Student: I want to learn what makes a binder better against this target, a nucleotidyltransferase domain-containing protein from Ignavibacteriota (the sequence may be one domain of it): MVTEKEKILKFLNNNKLKLSQDFGVDKIGLFGSYLNNSQNENSDVDILIEVRKEFKKYNYYYELKKFLETNIDKEVDIVYKDAINPLINMEIQKDIVYV
The starting design is an antibody Fv, heavy chain then light chain: VH: EVQLVESGGGLIQPGGSLRLSCAASGLTLRSYPMSWVRQAPGKGLEWVSVILNSYITNYADSVKGRFTISRDNSKNTLYLQMNSLRAEDTAVYYCARDGGKKGSWGQGTLVTVSS VL: DIQMTQSPSSLSASVGDRVTITCQASQDTNQGANWYQQKPGKAPKLLIYDNNKLHTGVPSRFSGSGSGTDFTFTISSLQPEDIATYYCQQPDIGSMTFGQGTRLEIK

Structure prediction before any mutation:
């Protein structure tokens, strides 16, 4: 049985080139409830990214969020590693899978 | 059409608390960065706070530790919890969708902090 | 925090004049500037986003340009209804910063 975690990770891995070319994504990882299989119907898919400087704009944020949500068919939270509290990042790094 | 309607403003004494609400229609709040921006009487626009999601929130230094931005996606409503209010917090408070191509603002709610 | 320094703080011009307002960011965040119009008693209204893109329904006499830390807003031929205060704003992921505003009056 393929879990939601496995489906999401496969999608991200299969689209690494597009994510890099169209959205400037250098690193992308899954964390949160979908990573540890504790999600419910109201859970967002939590995705941590590092992007090239020229792609760190609200327009790209909106378009990336739309792309991911359309293809994953779930609500997505995009988290910029360099825009969060360092302590929160330390907690995320304990349970994250990069593709 | 997008509508953002603020409420919860009023007259409050220094040290008091208020919670502002911003009800949205014509857009899904969770899809956009959302901000509170305030304007003291006769003054310019001052950004107060922004929320992208539960991991990315931020505040102007003048309100950090006293104000909390949040949203309830099931109610499509943005909130600003304001604690330890001071006279200098007197302003019209706007909720605003981050500009980009589709920027929009509410009409504002007045908060007056005085004795 | 990023500071946006807007100039002039006020100006007076005649109908038909070309009006230019400038804005300078304290550091380059690689973000485009937005420009807002606020008429007395009204909420701000977006005119220009991402340096030079017109928001829907905005007349073509409004334009913007800039890069790095220096941004410019222009009204090519001032109209009576353009009396307002204008603000530049540079978004950054996780924050927003506004210029101090430019009050524009018609002579």
């Amino acid at each position: 049985m393929v879990t939601e975690k496995e489906k999401i990770l496969k999608f991200l891995n299969n689209n690494k080139l597009k994510l890099s070319q169209d959205f400037g994504v250098d690193k992308i990882g899954l964390f949160g409830s979908y990573l540890n299989n504790s999600q419910n119907e109201n859970s967002d898919v939590d995705i941590l990214i590092e992007v090239r400087k020229e792609f760190k704009k609200y327009n790209y944020y909106y378009e990336l969020k739309k792309f991911l949500e359309t293809n994953i068919d779930k609500e997505v939270d995009i988290v910029y590693k360099d825009a969060i509290n360092p302590l929160i990042n330390m907690e995320i790094q304990k349970d994250i899978v990069y593709v | 059409e997008v509508q953002l309607v603020e409420s919860g403003g009023g007259l409050i004494q220094p040290g008091g608390s208020l919670r502002l609400s911003c009800a949205a229609s014509g857009l899904t709040l969770r899809s956009y960065p959302m901000s509170w921006v305030r304007q003291a009487p006769g003054k310019g626009l001052e950004w107060v706070s922004v929320i992208l999601n539960s991991y990315i929130t931020n505040y102007a230094d003048s309100v950090k530790g006293r104000f909390t931005i949040s949203r309830d996606n099931s109610k499509n409503t943005l909130y600003l919890q304001m604690n330890s209010l001071r006279a200098e917090d007197t302003a019209v408070y706007y909720c605003a969708r981050d500009g980009g191509k589709k920027g929009s603002w509410g009409q504002g709610t007045l908060v007056t902090v005085s004795s | 925090d990023i500071q946006m320094t807007q100039s002039p703080s006020s100006l007076s011009a005649s109908v038909g004049d070309r009006v230019t307002i400038t804005c300078q960011a304290s550091q380059d965040t690689n973000q485009g500037a937005n420009w807002y119009q606020q008429k007395p008693g009204k909420a701000p209204k977006l005119l220009i986003y991402d340096n030079n893109k017109l928001h829907t329904g905005v007349p073509s006499r409004f334009s913007g340009s800039g890069s790095g830390t220096d941004f410019t807003f222009t009204i090519s031929s001032l109209q009576p209804e353009d009396i307002a205060t204008y603000y530049c704003q540079q978004p950054d992921i996780g924050s927003m910063t506004f210029g101090q505003g430019t009050r524009l009056e018609i002579k």
What is the target, and where does the antibody sit?

Tutor: Enzymes of this family transfer a nucleotide onto another molecule. The modelled site mixes greasy, aromatic and charged residues. One helix carries Y58, Y61 and Y62, with the lysines K53, K56 and K57 at or near its start. Beside it lie F31, the strand residues V79 and Y80, and the acids D46, E75 and D77. I write binder residues with H: or L:, numbered sequentially along each chain; residues without a prefix are the target's.

Student: And how are mutants judged?

Tutor: Nothing here is measured: structures and verdicts alike are computed, the verdicts from how well a structure prediction model rates each interface. Each mutant is compared with the working design, the best so far.

Student: Start with R to E at position H:30.

Tutor: It comes out behind in the prediction, so the working design stays. H:R30, in CDR-H1, forms a salt bridge with E75. H:E30 instead sits near D44, E75 and D77, all acidic. Like charges repel, which probably explains the loss.

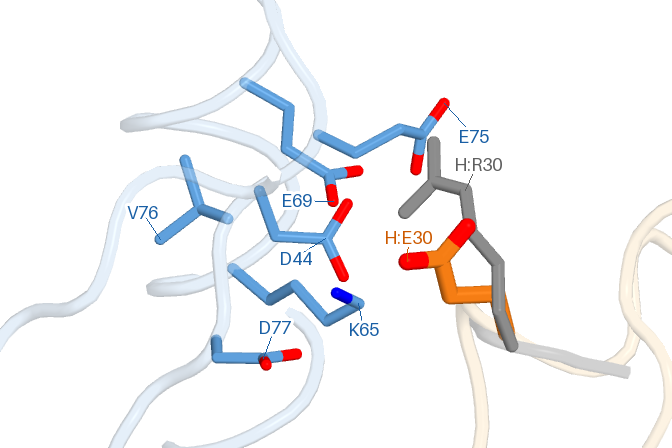
Close-up of R to E at position H:30 with target residues D44, E75 and D77 among those drawn; the old side chain is gray, the new one orange and the target blue. Dashes in these pictures mark polar contacts in a single prediction; a bond that most other predictions lack is treated as absent in the text.

Student: Next, I to F at position L:93.

Tutor: This one is predicted to bind about as well as the working design, and it isn't carried forward. L:I93, in CDR-L3, rests against K56, Y58 and Y80. L:F93 keeps those and adds K57 and Y61. Both side chains are greasy, which may be why the swap is tolerated, but the extra reach earns nothing.

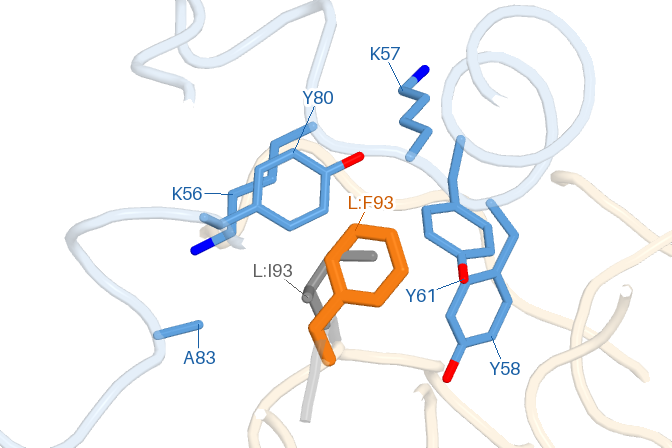
Close-up of I to F at position L:93, with target residues K56, K57, Y58, Y61 and Y80.

Student: What about N to F at position H:53?

Tutor: It underperforms in silico by a wide margin, and the working design is kept. H:N53, in CDR-H2, lies against D77 while its side chain hydrogen-bonds to the backbone of I78. The model can't settle on a placement for the mutant, so there are no new contacts to read. Phenylalanine can't make that side-chain hydrogen bond, a likely part of the cost.

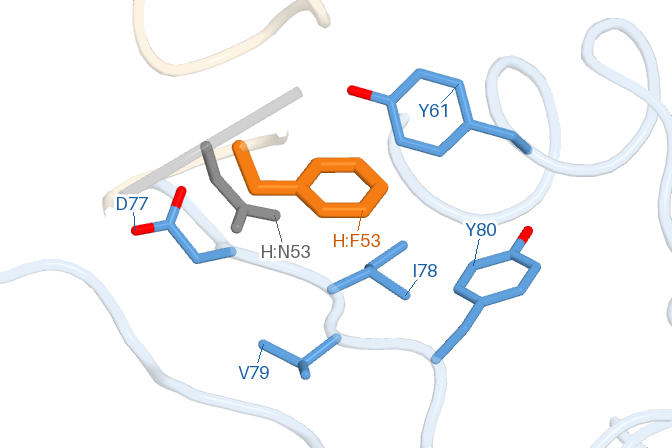
Close-up of N to F at position H:53, with target residues D77, I78 and V79 among those drawn.

Student: Now a double mutant: N to D at position H:53 and Y to S at position H:55.

Tutor: Together they are predicted to weaken binding greatly, so neither is kept. H:Y55, also in CDR-H2, covers F31 and V79 and hydrogen-bonds to D46. Again the mutant has no reliable pose. Serine is too small to replace that aromatic surface, and an aspartate at 53 would bring negative charge towards D77. Either could hurt; the pair can't say which does.

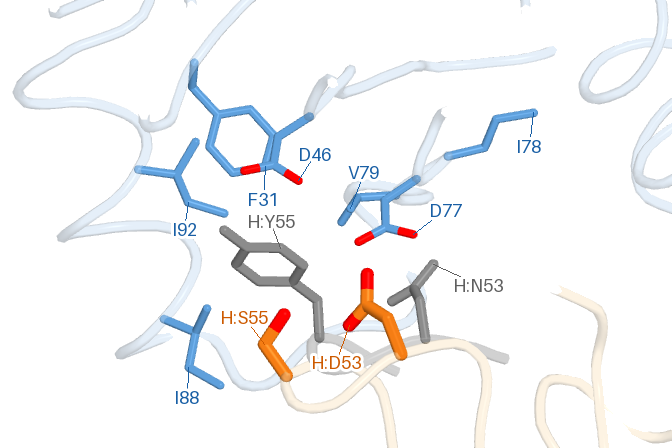
Close-up of N to D at position H:53 and Y to S at position H:55, laid onto the earlier design's pose, with target residues F31, D46, D77 and I78 among those drawn.

Student: Another pair: P to I at position H:33 and L to S at position H:52.

Tutor: That falls far behind in the prediction, and the working design stands. H:P33, in CDR-H1, touches Y58 and Y61; H:L52, in CDR-H2, also lies on Y61. The mutant's interface is too uncertain to interpret. Isoleucine may be too bulky, or serine too small and polar, but the two effects can't be separated here.

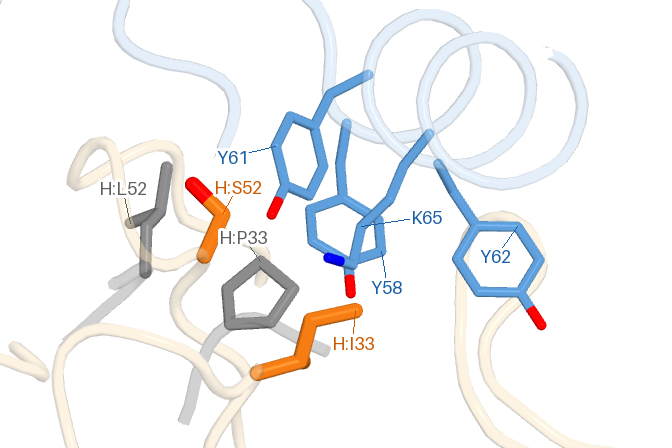
Close-up of P to I at position H:33 and L to S at position H:52, with target residues Y58, Y61 and Y62 among those drawn.

Student: Then S to R at position H:31 with Y to K at position H:55.

Tutor: The pair is predicted to weaken binding, and it is dropped. On paper it gains charge pairs: H:R31, replacing a serine that only grazes Y62 and K65, reaches E75, while H:K55 bridges to D46 and D77 and still touches F31 and V79. But the aromatic ring is gone, and so is the hydrogen bond from L:Q31 to the backbone of K56. New salt bridges evidently don't guarantee a better prediction, and the contacts don't show which mutation is to blame.

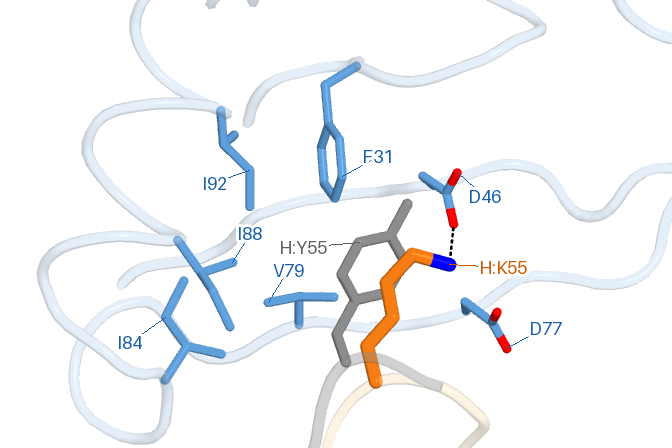
Close-up of Y to K at position H:55, with target residues F31, D46, D77 and V79 among those drawn.

Student: S to F at position L:95?

Tutor: No real change in the prediction, so the working design carries on. L:S95, in CDR-L3, only brushes Y58, and L:F95 finds no lasting contact with the target. A big aromatic has little to offer if it meets nothing.

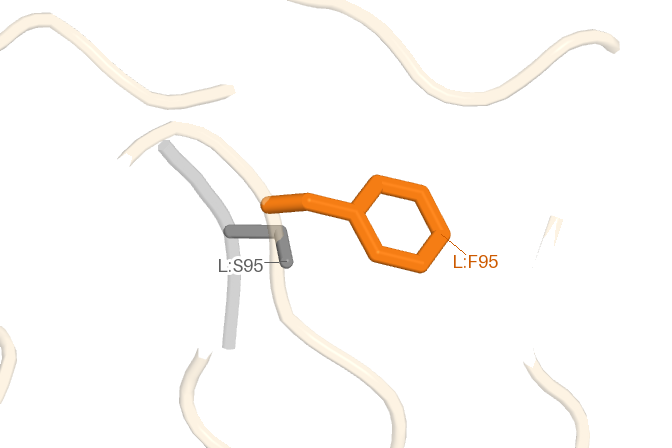
Close-up of S to F at position L:95, where no target residue is close enough to be drawn.

Student: Two neighbours at once: Y to I at position H:55 and I to L at position H:56.

Tutor: This mutant scores level with the working design and isn't adopted. H:I55 still covers F31 and V79 but loses the hydrogen bond to D46. H:I56 sits on V79 and I84, whereas H:L56 shifts to A83. Both positions stay greasy, which probably softens the loss, though one mutation could be masking the other.

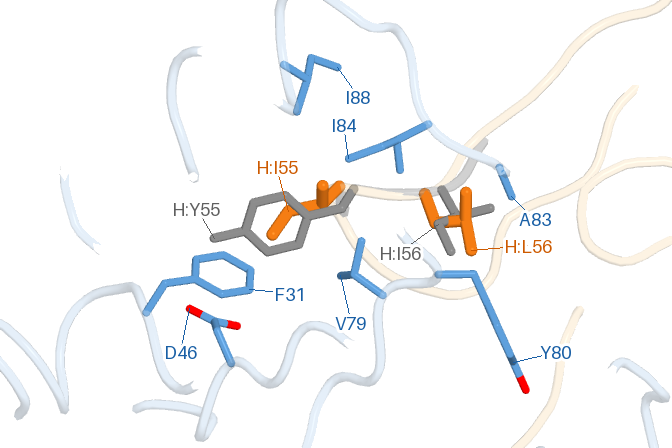
Close-up of Y to I at position H:55 and I to L at position H:56, with target residues F31, D46, V79, A83 and I84 among those drawn.

Student: Back to position H:30, this time R to N.

Tutor: It comes out behind, and H:R30 remains. Asparagine hydrogen-bonds to E75, but it has no charge, so the salt bridge is gone. With the earlier glutamate result, this suggests that positive charge matters here.

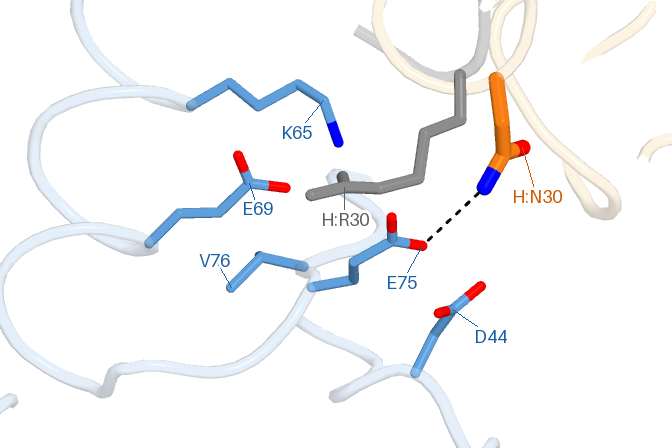
Close-up of R to N at position H:30, with target residues D44 and E75 among those drawn.

Student: And Y to R at position H:55 together with N to G at position L:30?

Tutor: The prediction drops sharply, and neither mutation is carried on. H:Y55 has the contacts we've covered; L:N30, in CDR-L1, lightly touches K53, E54 and K57. The mutant's pose can't be trusted. Replacing an aromatic ring with a charged chain against F31 and V79 is a plausible cost, but the glycine may contribute too.

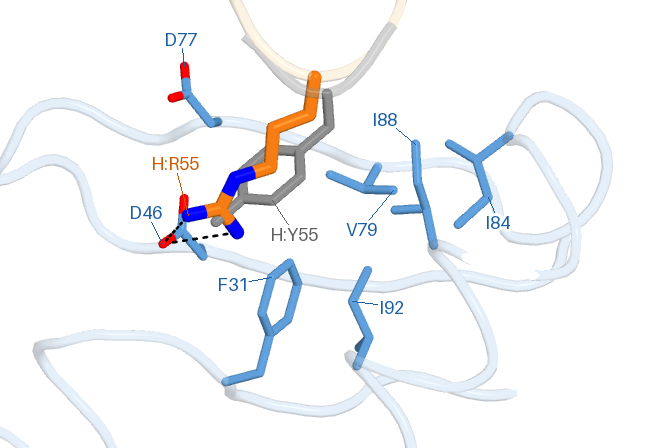
Close-up of Y to R at position H:55, with target residues F31, D46, D77 and V79 among those drawn.

Student: P to A at position H:33?

Tutor: It outperforms the working design by a large margin in silico and becomes the new one. H:P33 touches Y58 and Y61. H:A33 gives up Y61, keeps Y58, and its backbone hydrogen-bonds to Y62. The smaller side chain may let the loop sit better against these tyrosines.

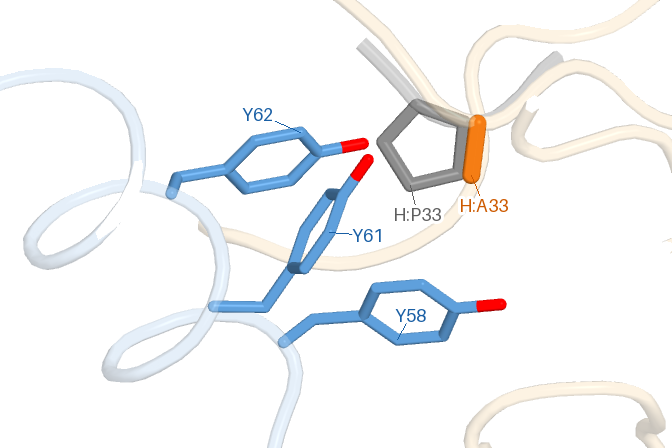
Close-up of P to A at position H:33, with target residues Y58, Y61 and Y62.

Student: From that design, I to Q at position H:56.

Tutor: This is predicted to weaken binding, so H:I56 stays. The isoleucine now lies on V79 and A83. Glutamine keeps V79 and adds side-chain hydrogen bonds to the backbones of Y80 and A83, and L:N30 gains one to the backbone of K53. More hydrogen bonds, yet a poorer result: a polar side chain probably suits this greasy spot less well.

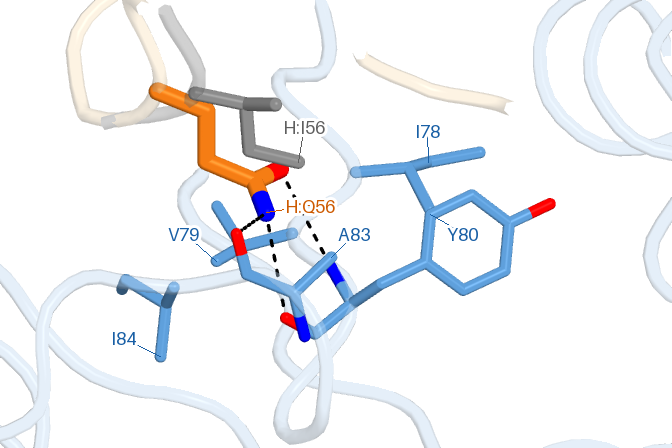
Close-up of I to Q at position H:56, with target residues V79, Y80 and A83 among those drawn.

Student: L to E at position H:52 and D to E at position L:92?

Tutor: The double mutant lands far behind, and the working design is unchanged. H:L52 lies on Y61; H:E52 turns to Y58, touching it and hydrogen-bonding to it. L:92 grazes Y58 either way, and H:I56 loses V79. Putting a charge where a greasy side chain met Y61 is the likelier problem, but L:E92 isn't tested alone.

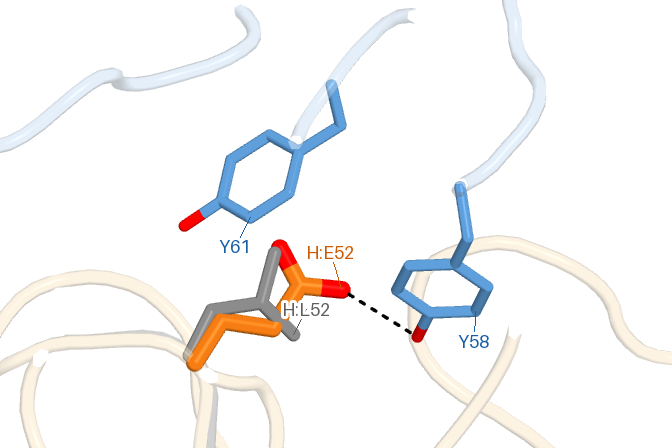
Close-up of L to E at position H:52, with target residues Y58 and Y61.

Student: G to D at position L:32?

Tutor: It comes out ahead, and the mutation is carried forward. L:G32, in CDR-L1, has no lasting contact. L:D32 only just reaches K57, while the backbone of neighbouring L:N30 gains a hydrogen bond to K57. A negative charge near a lysine is a reasonable explanation.

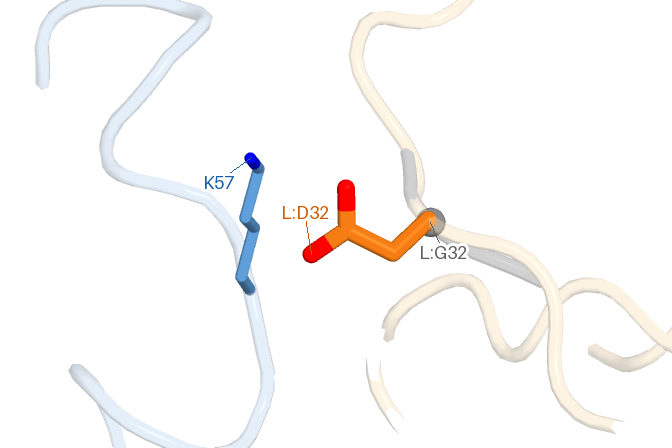
Close-up of G to D at position L:32, with target residue K57.

Student: Position L:93 again, now I to N.

Tutor: The mutant is predicted to bind much more weakly, and isoleucine is retained. L:I93 sits against K56, K57, Y58 and Y80. With asparagine, the model gives no dependable pose. Phenylalanine was tolerated here, so the loss of greasy character is the likely reason.

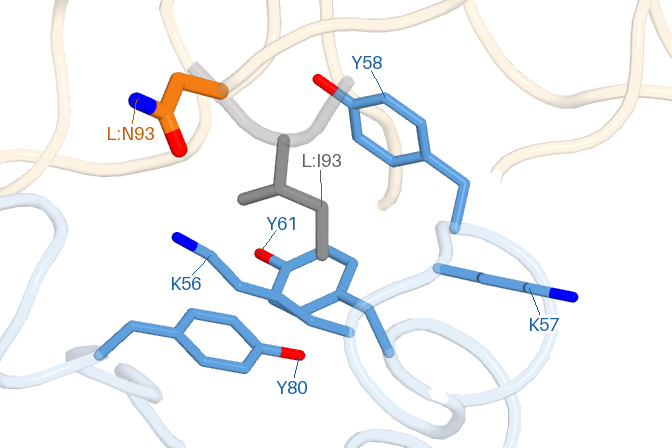
Close-up of I to N at position L:93, laid onto the earlier design's pose, with target residues K56, K57, Y58, Y61 and Y80.

Student: Two prolines: S to P at position H:54 and D to P at position H:98.

Tutor: Together they are predicted to strengthen binding, and both enter the working design. Their own contacts hardly move: position H:54 still grazes D77, and H:98, in CDR-H3, still touches Y58 and makes a backbone hydrogen bond to Y62. Elsewhere, L:D92 gains a salt bridge with K56 and the backbone of L:S95 a hydrogen bond to Y58, while the backbone hydrogen bonds of H:A33 to Y62 and L:N30 to K57 disappear. The contacts don't settle why it improves, or which proline matters.

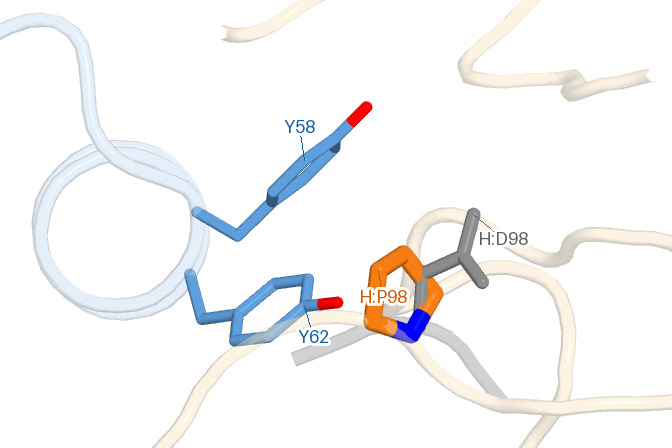
Close-up of D to P at position H:98, with target residues Y58 and Y62.

Student: And K to R at position H:102?

Tutor: The prediction barely moves, so lysine stays. H:K102, in CDR-H3, hardly reaches N59. H:R102 hydrogen-bonds to N59, lies on Y62 and bridges to E63. The positive charge is the same in both, and the added contacts bring no predicted benefit; why not is unclear.

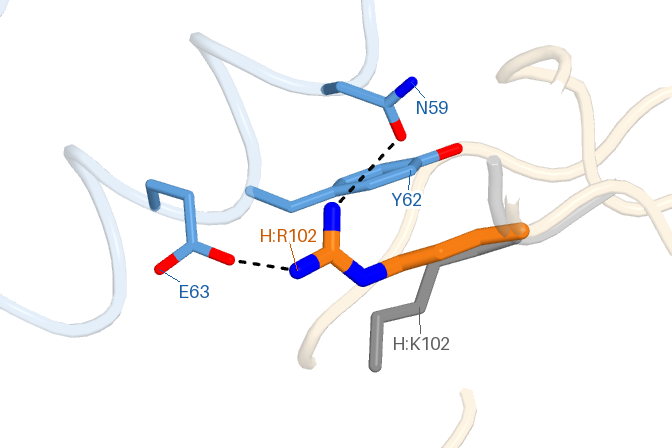
Close-up of K to R at position H:102, with target residues N59, Y62 and E63.

Student: So where does the working design end up?

Tutor: It carries H:A33, H:P54, H:P98 and L:D32, and is predicted to bind far better than the start. Whether it binds in reality is unknown. Its sequence, heavy chain then light chain: VH: EVQLVESGGGLIQPGGSLRLSCAASGLTLRSYAMSWVRQAPGKGLEWVSVILNPYITNYADSVKGRFTISRDNSKNTLYLQMNSLRAEDTAVYYCARPGGKKGSWGQGTLVTVSS VL: DIQMTQSPSSLSASVGDRVTITCQASQDTNQDANWYQQKPGKAPKLLIYDNNKLHTGVPSRFSGSGSGTDFTFTISSLQPEDIATYYCQQPDIGSMTFGQGTRLEIK

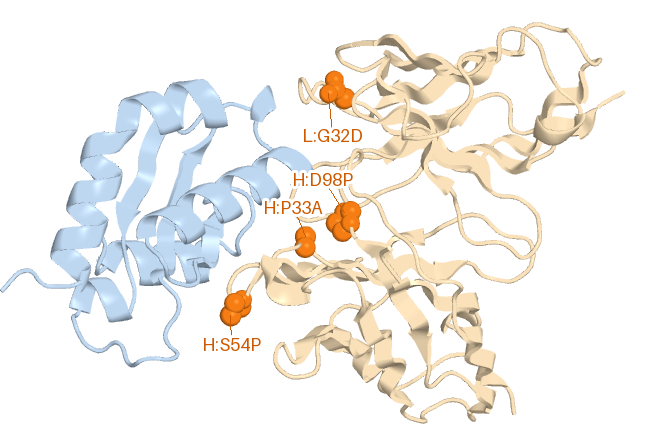
The whole final complex, with the target pale blue, the binder pale orange and the side chains that differ from the start as orange spheres.

Student: What, then, does this target want from a binder?

Tutor: The predictions favor matching each patch with its own chemistry. At H:30, keep a positive charge for E75; glutamate and neutral asparagine both fall behind. At H:53, asparagine suits D77 and the backbone of I78; phenylalanine does badly alone, and aspartate does badly in a pair.

Against F31 and V79, H:55 favors tyrosine. Isoleucine holds level alongside H:L56, while serine, lysine and arginine all lose, though each was paired with another mutation. H:56 should stay greasy, since glutamine loses despite its extra hydrogen bonds.

Facing the tyrosines, H:33 wants to be small: alanine clearly beats proline, and isoleucine fails, though only in a pair. H:52 seems to want leucine on Y61, as serine and glutamate both fail in pairs. L:93 needs a greasy side chain, isoleucine or phenylalanine, not asparagine.

Near the lysines, acids on the light chain look useful. L:D32 helps alone and ends up in a salt bridge with K57, while L:D92 pairs with K56. The prolines at H:54 and H:98 are favored as a pair only.

Finally, avoid acids beside E75 and D77, polar swaps in greasy spots, and counting contacts as proof: several mutants gain them without any predicted gain in binding.